# Fitting a helical minibinder to a GIY-YIG protein

How do you grip a surface that is partly oily and partly charged? Hydrophobic side chains benefit from being covered, while charged ones give up their water reluctantly and need a partner in return. This site on a GIY-YIG domain-containing protein from Eubacteriales presents both kinds, with aliphatic and aromatic residues on its helices and strands, and aspartates and glutamates nearby.

The target sequence: MSYNLLIKIIVKIRLGDKMNYVYILKCSDNTLYTGWTTSLEKRIKAHNSGKGAKYTRARLPVEIVYFEEFEDKKDAMKREYAIKQLSRQEKLKLIGSFIEDDAV

The starting design, an 89-residue minibinder with four helices: EDPLSEVIRDLIRFLRFVRRNQHKARLFRPMRRELRRLKRKHVRRLRRAGFPFYVIVDVIFVFRSIFRMLRRRDFRRLNSLLDFMEANQ

Predicted starting complex, target first:
């Protein structure tokens, strides 16, 4: 019940928000997938329902482990490209600091 | 007590404080400082309690969104969020 309320709060925020998100998913084989979206919740549901990218469809379930937010779509797309160029270890460092630090 | 219920309760209490004091610019930095403290408290508690990573990420999303609204002084959106949370608890 408490998690259902948390989800409602997230949906309320997203409905009033015009942000762009770059995200990292951990796949079932522990590989990492990078994408961007205007709605994290809808995109994660699409991945897990088999309506996402071919890569993630073969590796369900997926779990969000990281996001960054941008007002400008171009900035999000640039960041997505930059993250895709990172090594696995560099991506794991991003994920670790995301939980420990309150960097925006 | 359910740790997620406590997150929501603390956020409601925090947002009520923000609404009462939104015209007091001297309190804006303290508001942001308190929100960061609450985030650290609850993320730490959820990790210790063994919550799934995706739940913790969802909590972080809510805190970061509220922080952004505070930074922008978007009190209309902050008050709307509080009204929504109170109506749905």
């Amino acid at each position: 019940m408490s998690y259902n309320l948390l989800i409602k709060i997230i949906v309320k925020i997203r409905l009033g928000d015009k942000m762009n998100y770059v995200y990292i998913l951990k796949c079932s084989d522990n590989t990492l997938y990078t994408g961007w979206t205007t709605s994290l919740e809808k995109r994660i549901k699409a991945h897990n329902s088999g309506k996402g990218a071919k890569y993630t469809r073969a590796r369900l379930p997926v779990e969000i482990v990281y996001f960054e937010e941008f007002e400008d779509k171009k900035d999000a797309m640039k960041r997505e490209y930059a993250i895709k160029q990172l090594s696995r270890q560099e991506k794991l460092k991003l994920i670790g600091s995301f939980i420990e630090d309150d960097a925006v | 007590e359910d740790p997620l219920s406590e997150v929501i309760r603390d956020l409601i209490r925090f947002l009520r404080f923000v609404r009462r004091n939104q015209h007091k610019a001297r309190l804006f930095r303290p508001m942001r400082r308190e929100l960061r403290r609450l985030k650290r408290k609850h993320v730490r508690r959820l990790r210790r309690a063994g919550f799934p990573f995706y739940v913790i990420v969802d909590v972080i999303f809510v805190f970061r969104s509220i922080f952004r609204m505070l930074r922008r002084r978007d009190f209309r959106r902050l008050n709307s969020l509080l009204d929504f949370m109170e109506a749905n608890q």

All structures here are modelled, and every effect on binding is a computed judgment of the interface rather than a measurement. Each step makes one change to the baseline, the best binder design so far.

## 1. F84V

Problem: What happens when Phe84, on the binder's fourth helix, shrinks to valine?

Solution: F84V is predicted to be neutral, and the baseline stays. The ring lies against target Lys8, Ile9 and Lys12, whereas valine reaches only Lys12. Binder Leu81 picks up contacts with target Ile9 and Lys12, which may compensate.

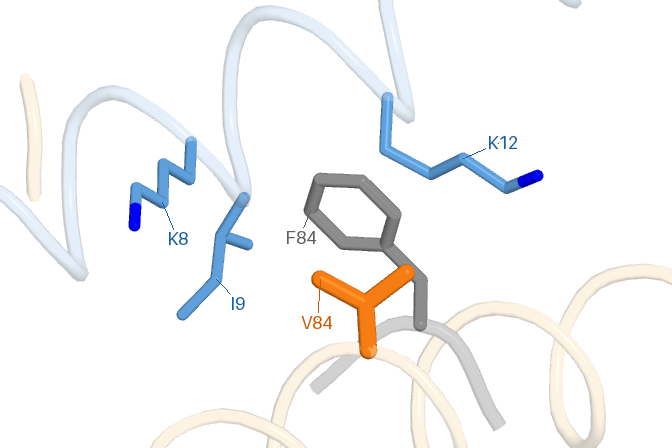
F84V beside target Lys8, Ile9 and Lys12, with the old side chain gray, the new one orange and target residues blue. Throughout, dashed lines are the polar contacts of just the one model drawn; the discussion ignores those that don't recur across predictions.

## 2. Q89A

Problem: Does trimming the binder's last residue, Gln89, to alanine matter?

Solution: Q89A makes no clear difference to the calculation and is not kept. Either side chain only grazes target Leu5, so the amide seems to contribute little.

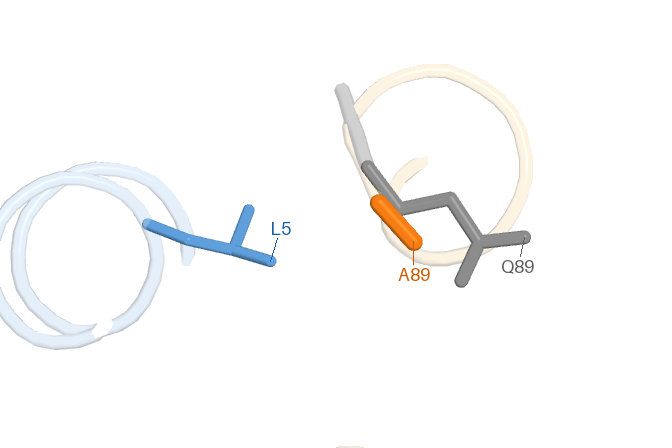
Q89A near target Leu5.

## 3. R72H

Problem: How does histidine compare with Arg72 on the binder's third helix?

Solution: R72H is expected to leave affinity about the same, so arginine remains. Arginine forms a salt bridge with target Glu71, which the shorter, mostly uncharged histidine hardly reaches. Perhaps this ion pair gains little over contact with water.

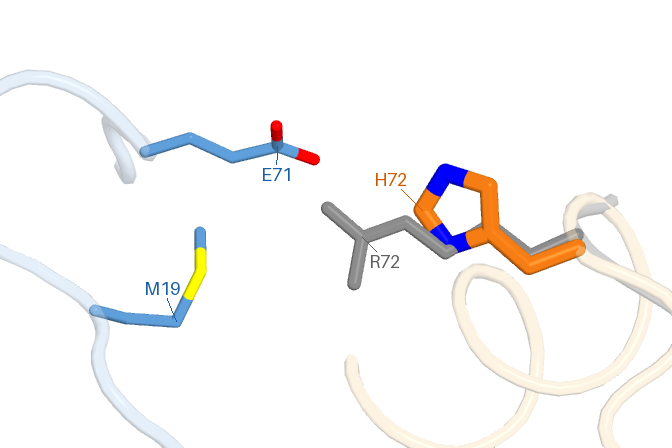
R72H with target Met19 and Glu71.

## 4. D58L

Problem: What if Asp58, on the binder's third helix, becomes the nonpolar leucine?

Solution: D58L is expected to enhance affinity and becomes the baseline. Aspartate hydrogen-bonds to target Tyr3 while resting against that ring and target Ile10. Leucine gives up the bond but keeps the packing, probably sparing the cost of burying a charge in oily surroundings. Nearby, binder Val59 gains contact with target Leu6.

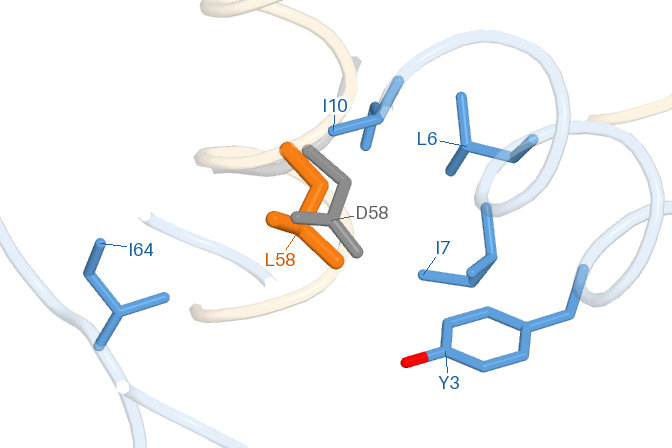
D58L among target Tyr3, Leu6, Ile7, Ile10 and Ile64.

## 5. R68N

Problem: What does a short, uncharged asparagine do in place of Arg68 on the binder's third helix?

Solution: The calculation disfavors R68N, and it is dropped. Arginine forms salt bridges with target Asp17 and Glu69 and leans on Met19. Asparagine merely brushes Glu69, so lost reach and charge are both plausible causes.

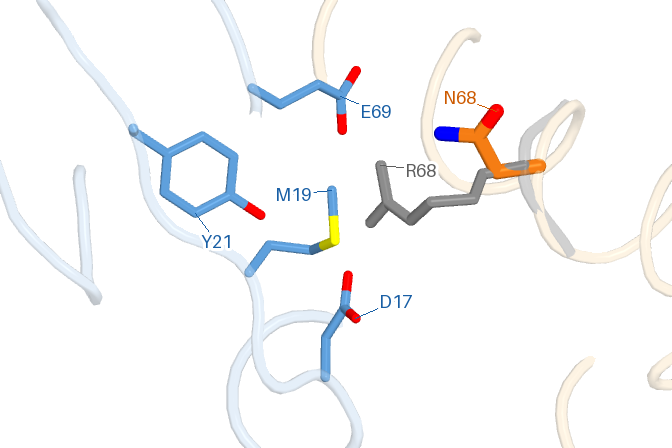
R68N with target Asp17, Met19, Tyr21 and Glu69.

## 6. V57I

Problem: How does the interface respond to one more carbon at Val57 on the binder's third helix?

Solution: V57I is predicted to be deleterious, so valine stays. Both residues touch target Ile64, Val65, Phe67 and Phe98, while contacts shift around binder Phe53 and Tyr54. Isoleucine may crowd an already filled space, though the contacts alone do not establish this.

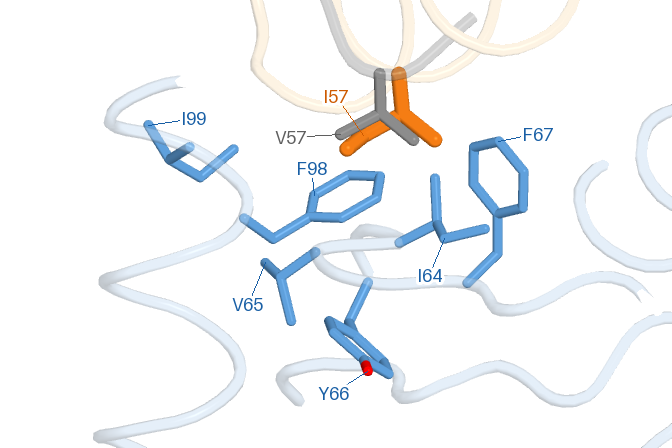
V57I among target Ile64, Val65, Phe67 and Phe98.

## 7. V59A

Problem: What follows from cutting binder Val59, on the same helix, down to alanine?

Solution: The prediction for V59A is neutral, leaving the baseline as it is. Valine's contact with target Leu6 nearly disappears, which suggests that it carries little of the interface.

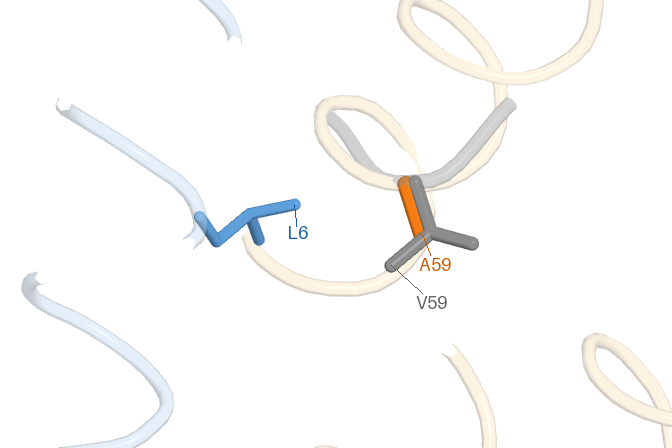
V59A beside target Leu6.

## 8. Q89M

Problem: Does a flexible, hydrophobic methionine at the binder's C-terminus make a difference?

Solution: Q89M leaves predicted binding essentially unchanged and is set aside. Like glutamine and alanine, methionine only skims target Leu5. Elsewhere, binder Arg40 meets target Asp102, to no evident benefit.

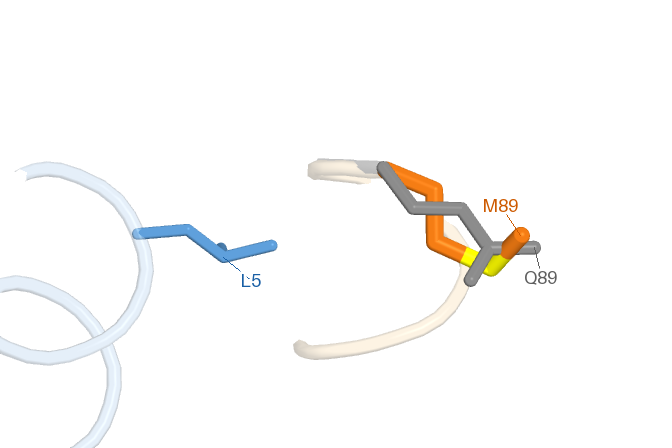
Q89M near target Leu5.

## 9. Y54F

Problem: What happens when Tyr54, early in the binder's third helix, loses its hydroxyl?

Solution: Y54F is predicted to be neutral, and tyrosine is retained. Phenylalanine covers the same target residues, Tyr3, Glu63 and Ile64, so the hydroxyl appears dispensable.

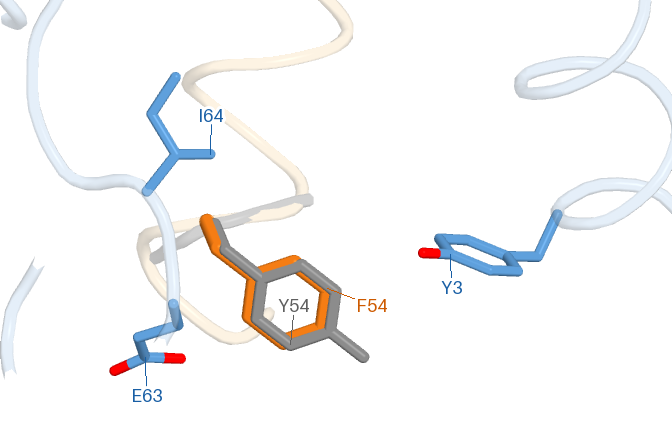
Y54F against target Tyr3, Glu63 and Ile64.

## 10. L81V

Problem: How does the shorter valine fare at Leu81 on the binder's fourth helix?

Solution: The calculation neither favors nor disfavors L81V, so leucine stays. Valine largely withdraws from target Ile13. Binder Phe61, Val62 and Met69 still cover that residue, which may explain the tolerance.

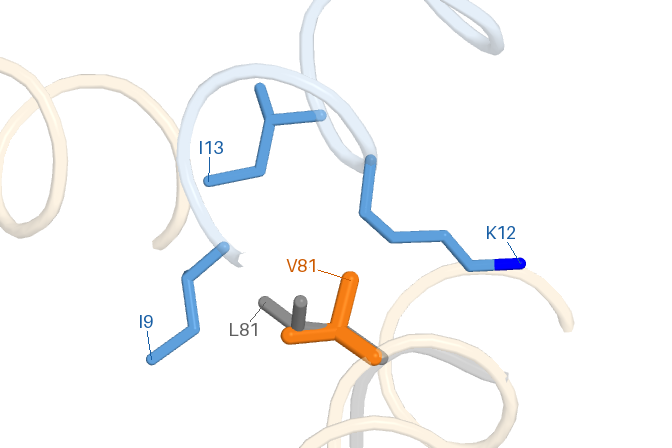
L81V with target Ile9, Lys12 and Ile13.

## 11. Y54I

Problem: What if binder Tyr54 trades its ring for a branched aliphatic chain?

Solution: Y54I is expected to reduce affinity and is not adopted. Isoleucine still touches target Ile64 and makes a backbone hydrogen bond to target Glu63, but loses contact with target Tyr3. Since phenylalanine is tolerated, the likely missing ingredient is an aromatic ring against Tyr3.

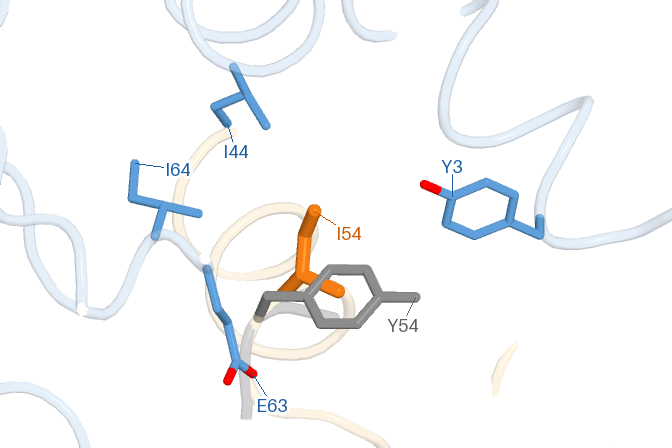
Y54I with target Tyr3, Ile44, Glu63 and Ile64.

## 12. L58E

Problem: How does glutamate, an acid longer than the original aspartate, behave at binder position 58?

Solution: L58E is disfavored by the calculation, and leucine holds its place. Glutamate keeps the packing against target Tyr3 and Ile10 and restores the hydrogen bond to Tyr3. Both acids thus trail leucine, suggesting that the bond cannot repay the cost of stripping water from a carboxylate.

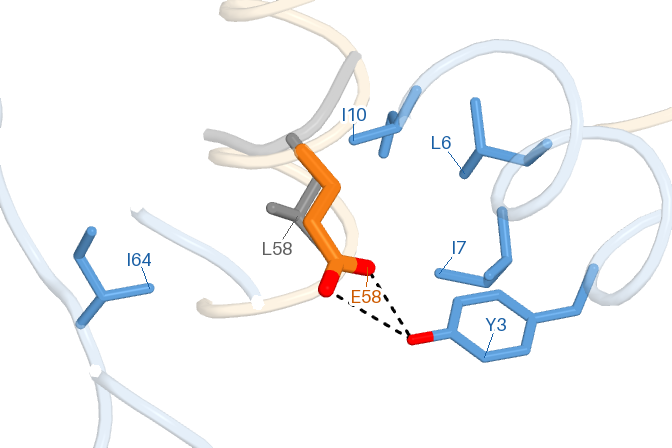
L58E among target Tyr3, Leu6, Ile7, Ile10 and Ile64.

## 13. F53I

Problem: What if Phe53, near the start of the binder's third helix, becomes isoleucine?

Solution: F53I is predicted to be beneficial and joins D58L in the baseline. Phenylalanine touches target Val65, Ile95 and Ile99, while isoleucine retains only Val65. The contacts do not explain the gain, though a smaller side chain might let the helix settle more comfortably.

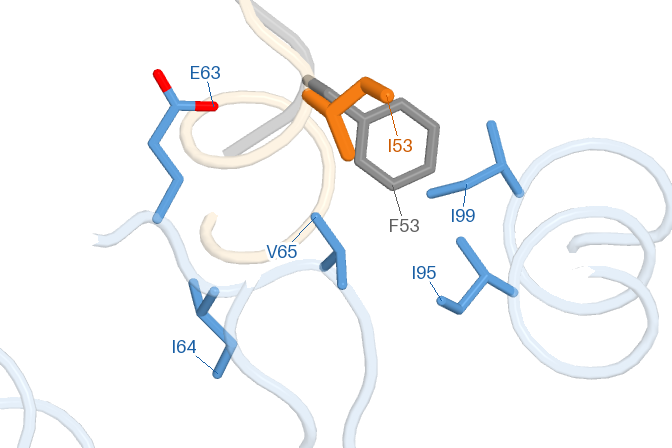
F53I near target Glu63, Ile64, Val65, Ile95 and Ile99.

## 14. R32L

Problem: Does exchanging the charged Arg32 for leucine on the binder's second helix matter?

Solution: R32L comes out neutral in the calculation and is not carried forward. Neither residue makes lasting contact with the target. A salt bridge appears between binder Arg47 and target Glu100 without shifting the outcome.

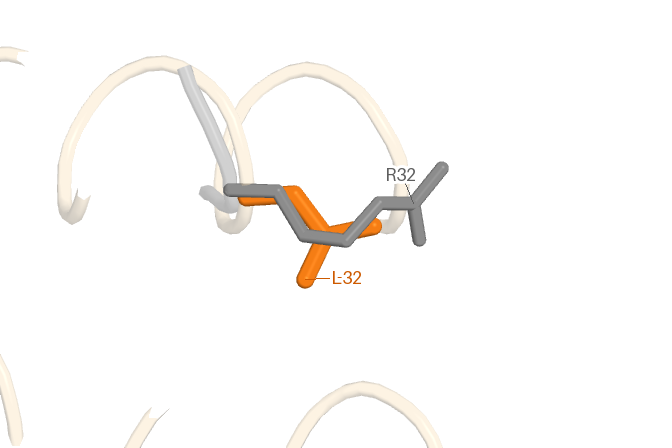
R32L, with no target residue close enough to draw.

## 15. Y54I

Problem: How does isoleucine do at binder position 54 now that its neighbor is Ile53?

Solution: Y54I is again predicted to be deleterious, so tyrosine remains. Packing against target Glu63 and Ile64 survives, and binder Ile53 gains contacts with target Glu63 and Ile99. Position 54 loses target Tyr3 in both backgrounds, strengthening the case for an aromatic ring.

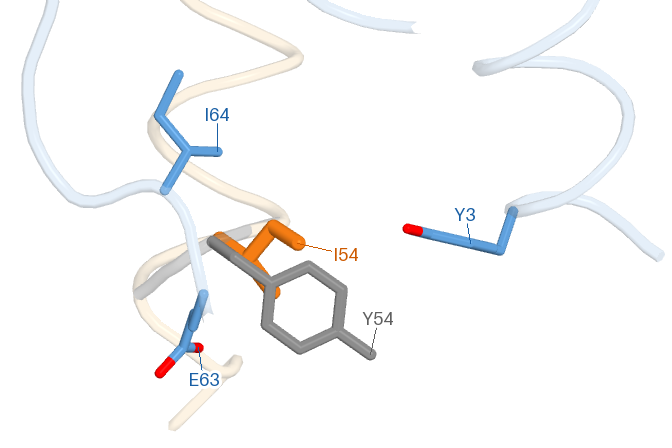
Y54I beside target Tyr3, Glu63 and Ile64.

## 16. R77K

Problem: What is the effect of lysine in place of Arg77 on the binder's fourth helix?

Solution: No real shift in affinity is expected from R77K, and the baseline stands. Lysine loses some packing against target Gly16, yet preserves the hydrogen bond to its backbone and the salt bridge with target Asp17. Either cation seems able to do this job.

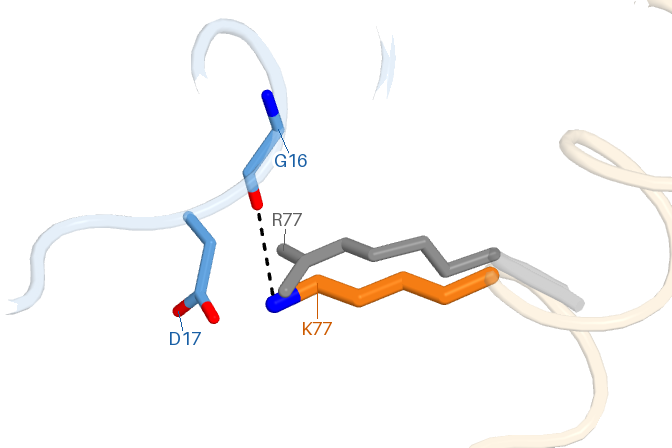
R77K with target Gly16 and Asp17.

## 17. R68K

Problem: What does the same exchange do at binder Arg68?

Solution: R68K is expected to reduce affinity and is discarded. Lysine keeps the salt bridges with target Asp17 and Glu69 but loses the contact with target Met19, as asparagine does. Charge alone appears insufficient, and arginine's broad, flat guanidinium group may supply packing and hydrogen-bond geometry that lysine cannot.

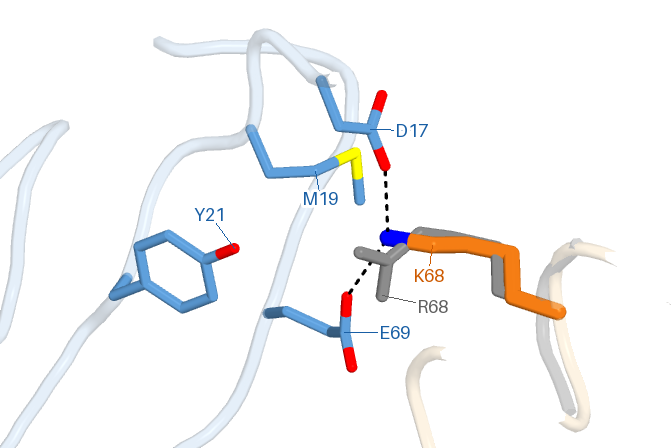
R68K with target Asp17, Met19, Tyr21 and Glu69.

## 18. F61N

Problem: What happens when Phe61, midway along the binder's third helix, becomes a small polar asparagine?

Solution: The calculation disfavors F61N, so phenylalanine is kept. Its ring spans target Ile10, Ile13, Tyr21, Leu40 and Phe67. Asparagine hydrogen-bonds to Tyr21 and still touches Leu40 and Phe67, but lets go of the isoleucines, and binder Val62 also loses target Ile13. The new bond apparently cannot replace that hydrophobic coverage.

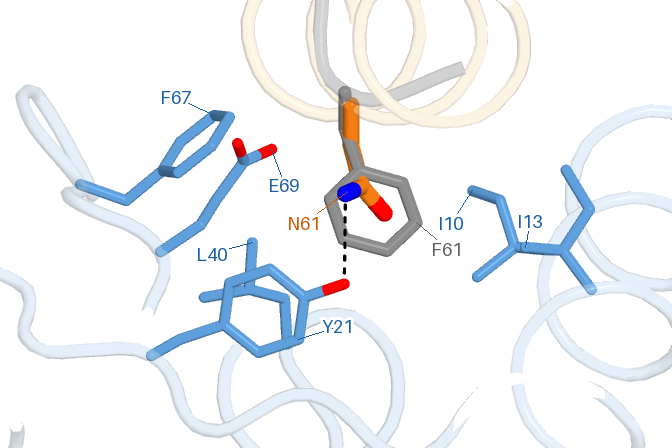
F61N among target Ile10, Ile13, Tyr21, Leu40 and Phe67.

## What this target wants

The best design carries D58L and F53I. The calculation favors it over the start by a large margin, and its interface is predicted with confidence.

The final sequence: EDPLSEVIRDLIRFLRFVRRNQHKARLFRPMRRELRRLKRKHVRRLRRAGFPIYVIVLVIFVFRSIFRMLRRRDFRRLNSLLDFMEANQ

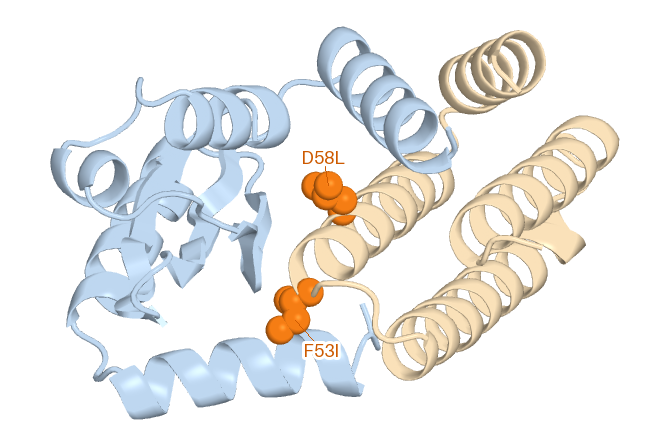
The final complex, with the target pale blue, the binder pale orange and the changed side chains, Ile53 and Leu58, as orange spheres.

The predictions favor a binder whose third helix lays a hydrophobic face across the target's helices and strands. They prefer leucine at binder position 58, against target Tyr3 and Ile10, and phenylalanine at 61, reaching from target Ile13 to Phe67. Binder position 54 calls for an aromatic ring, either tyrosine or phenylalanine. More bulk is not always favored, since valine beats isoleucine at 57 and isoleucine beats phenylalanine at 53.

Beside that face, the calculation favors arginine at binder position 68, where it engages target Asp17, Glu69 and Met19 together. Binder positions 32, 59, 72, 77, 81, 84 and 89 tolerate the individual changes tried, with no predicted gain.

The binder choices predicted to hurt are an acid at 58, asparagine at 61, isoleucine at 54 or 57, and asparagine or lysine at 68. On the oily part of this site, the predictions favor well-fitted nonpolar packing even when a polar replacement offers a hydrogen bond.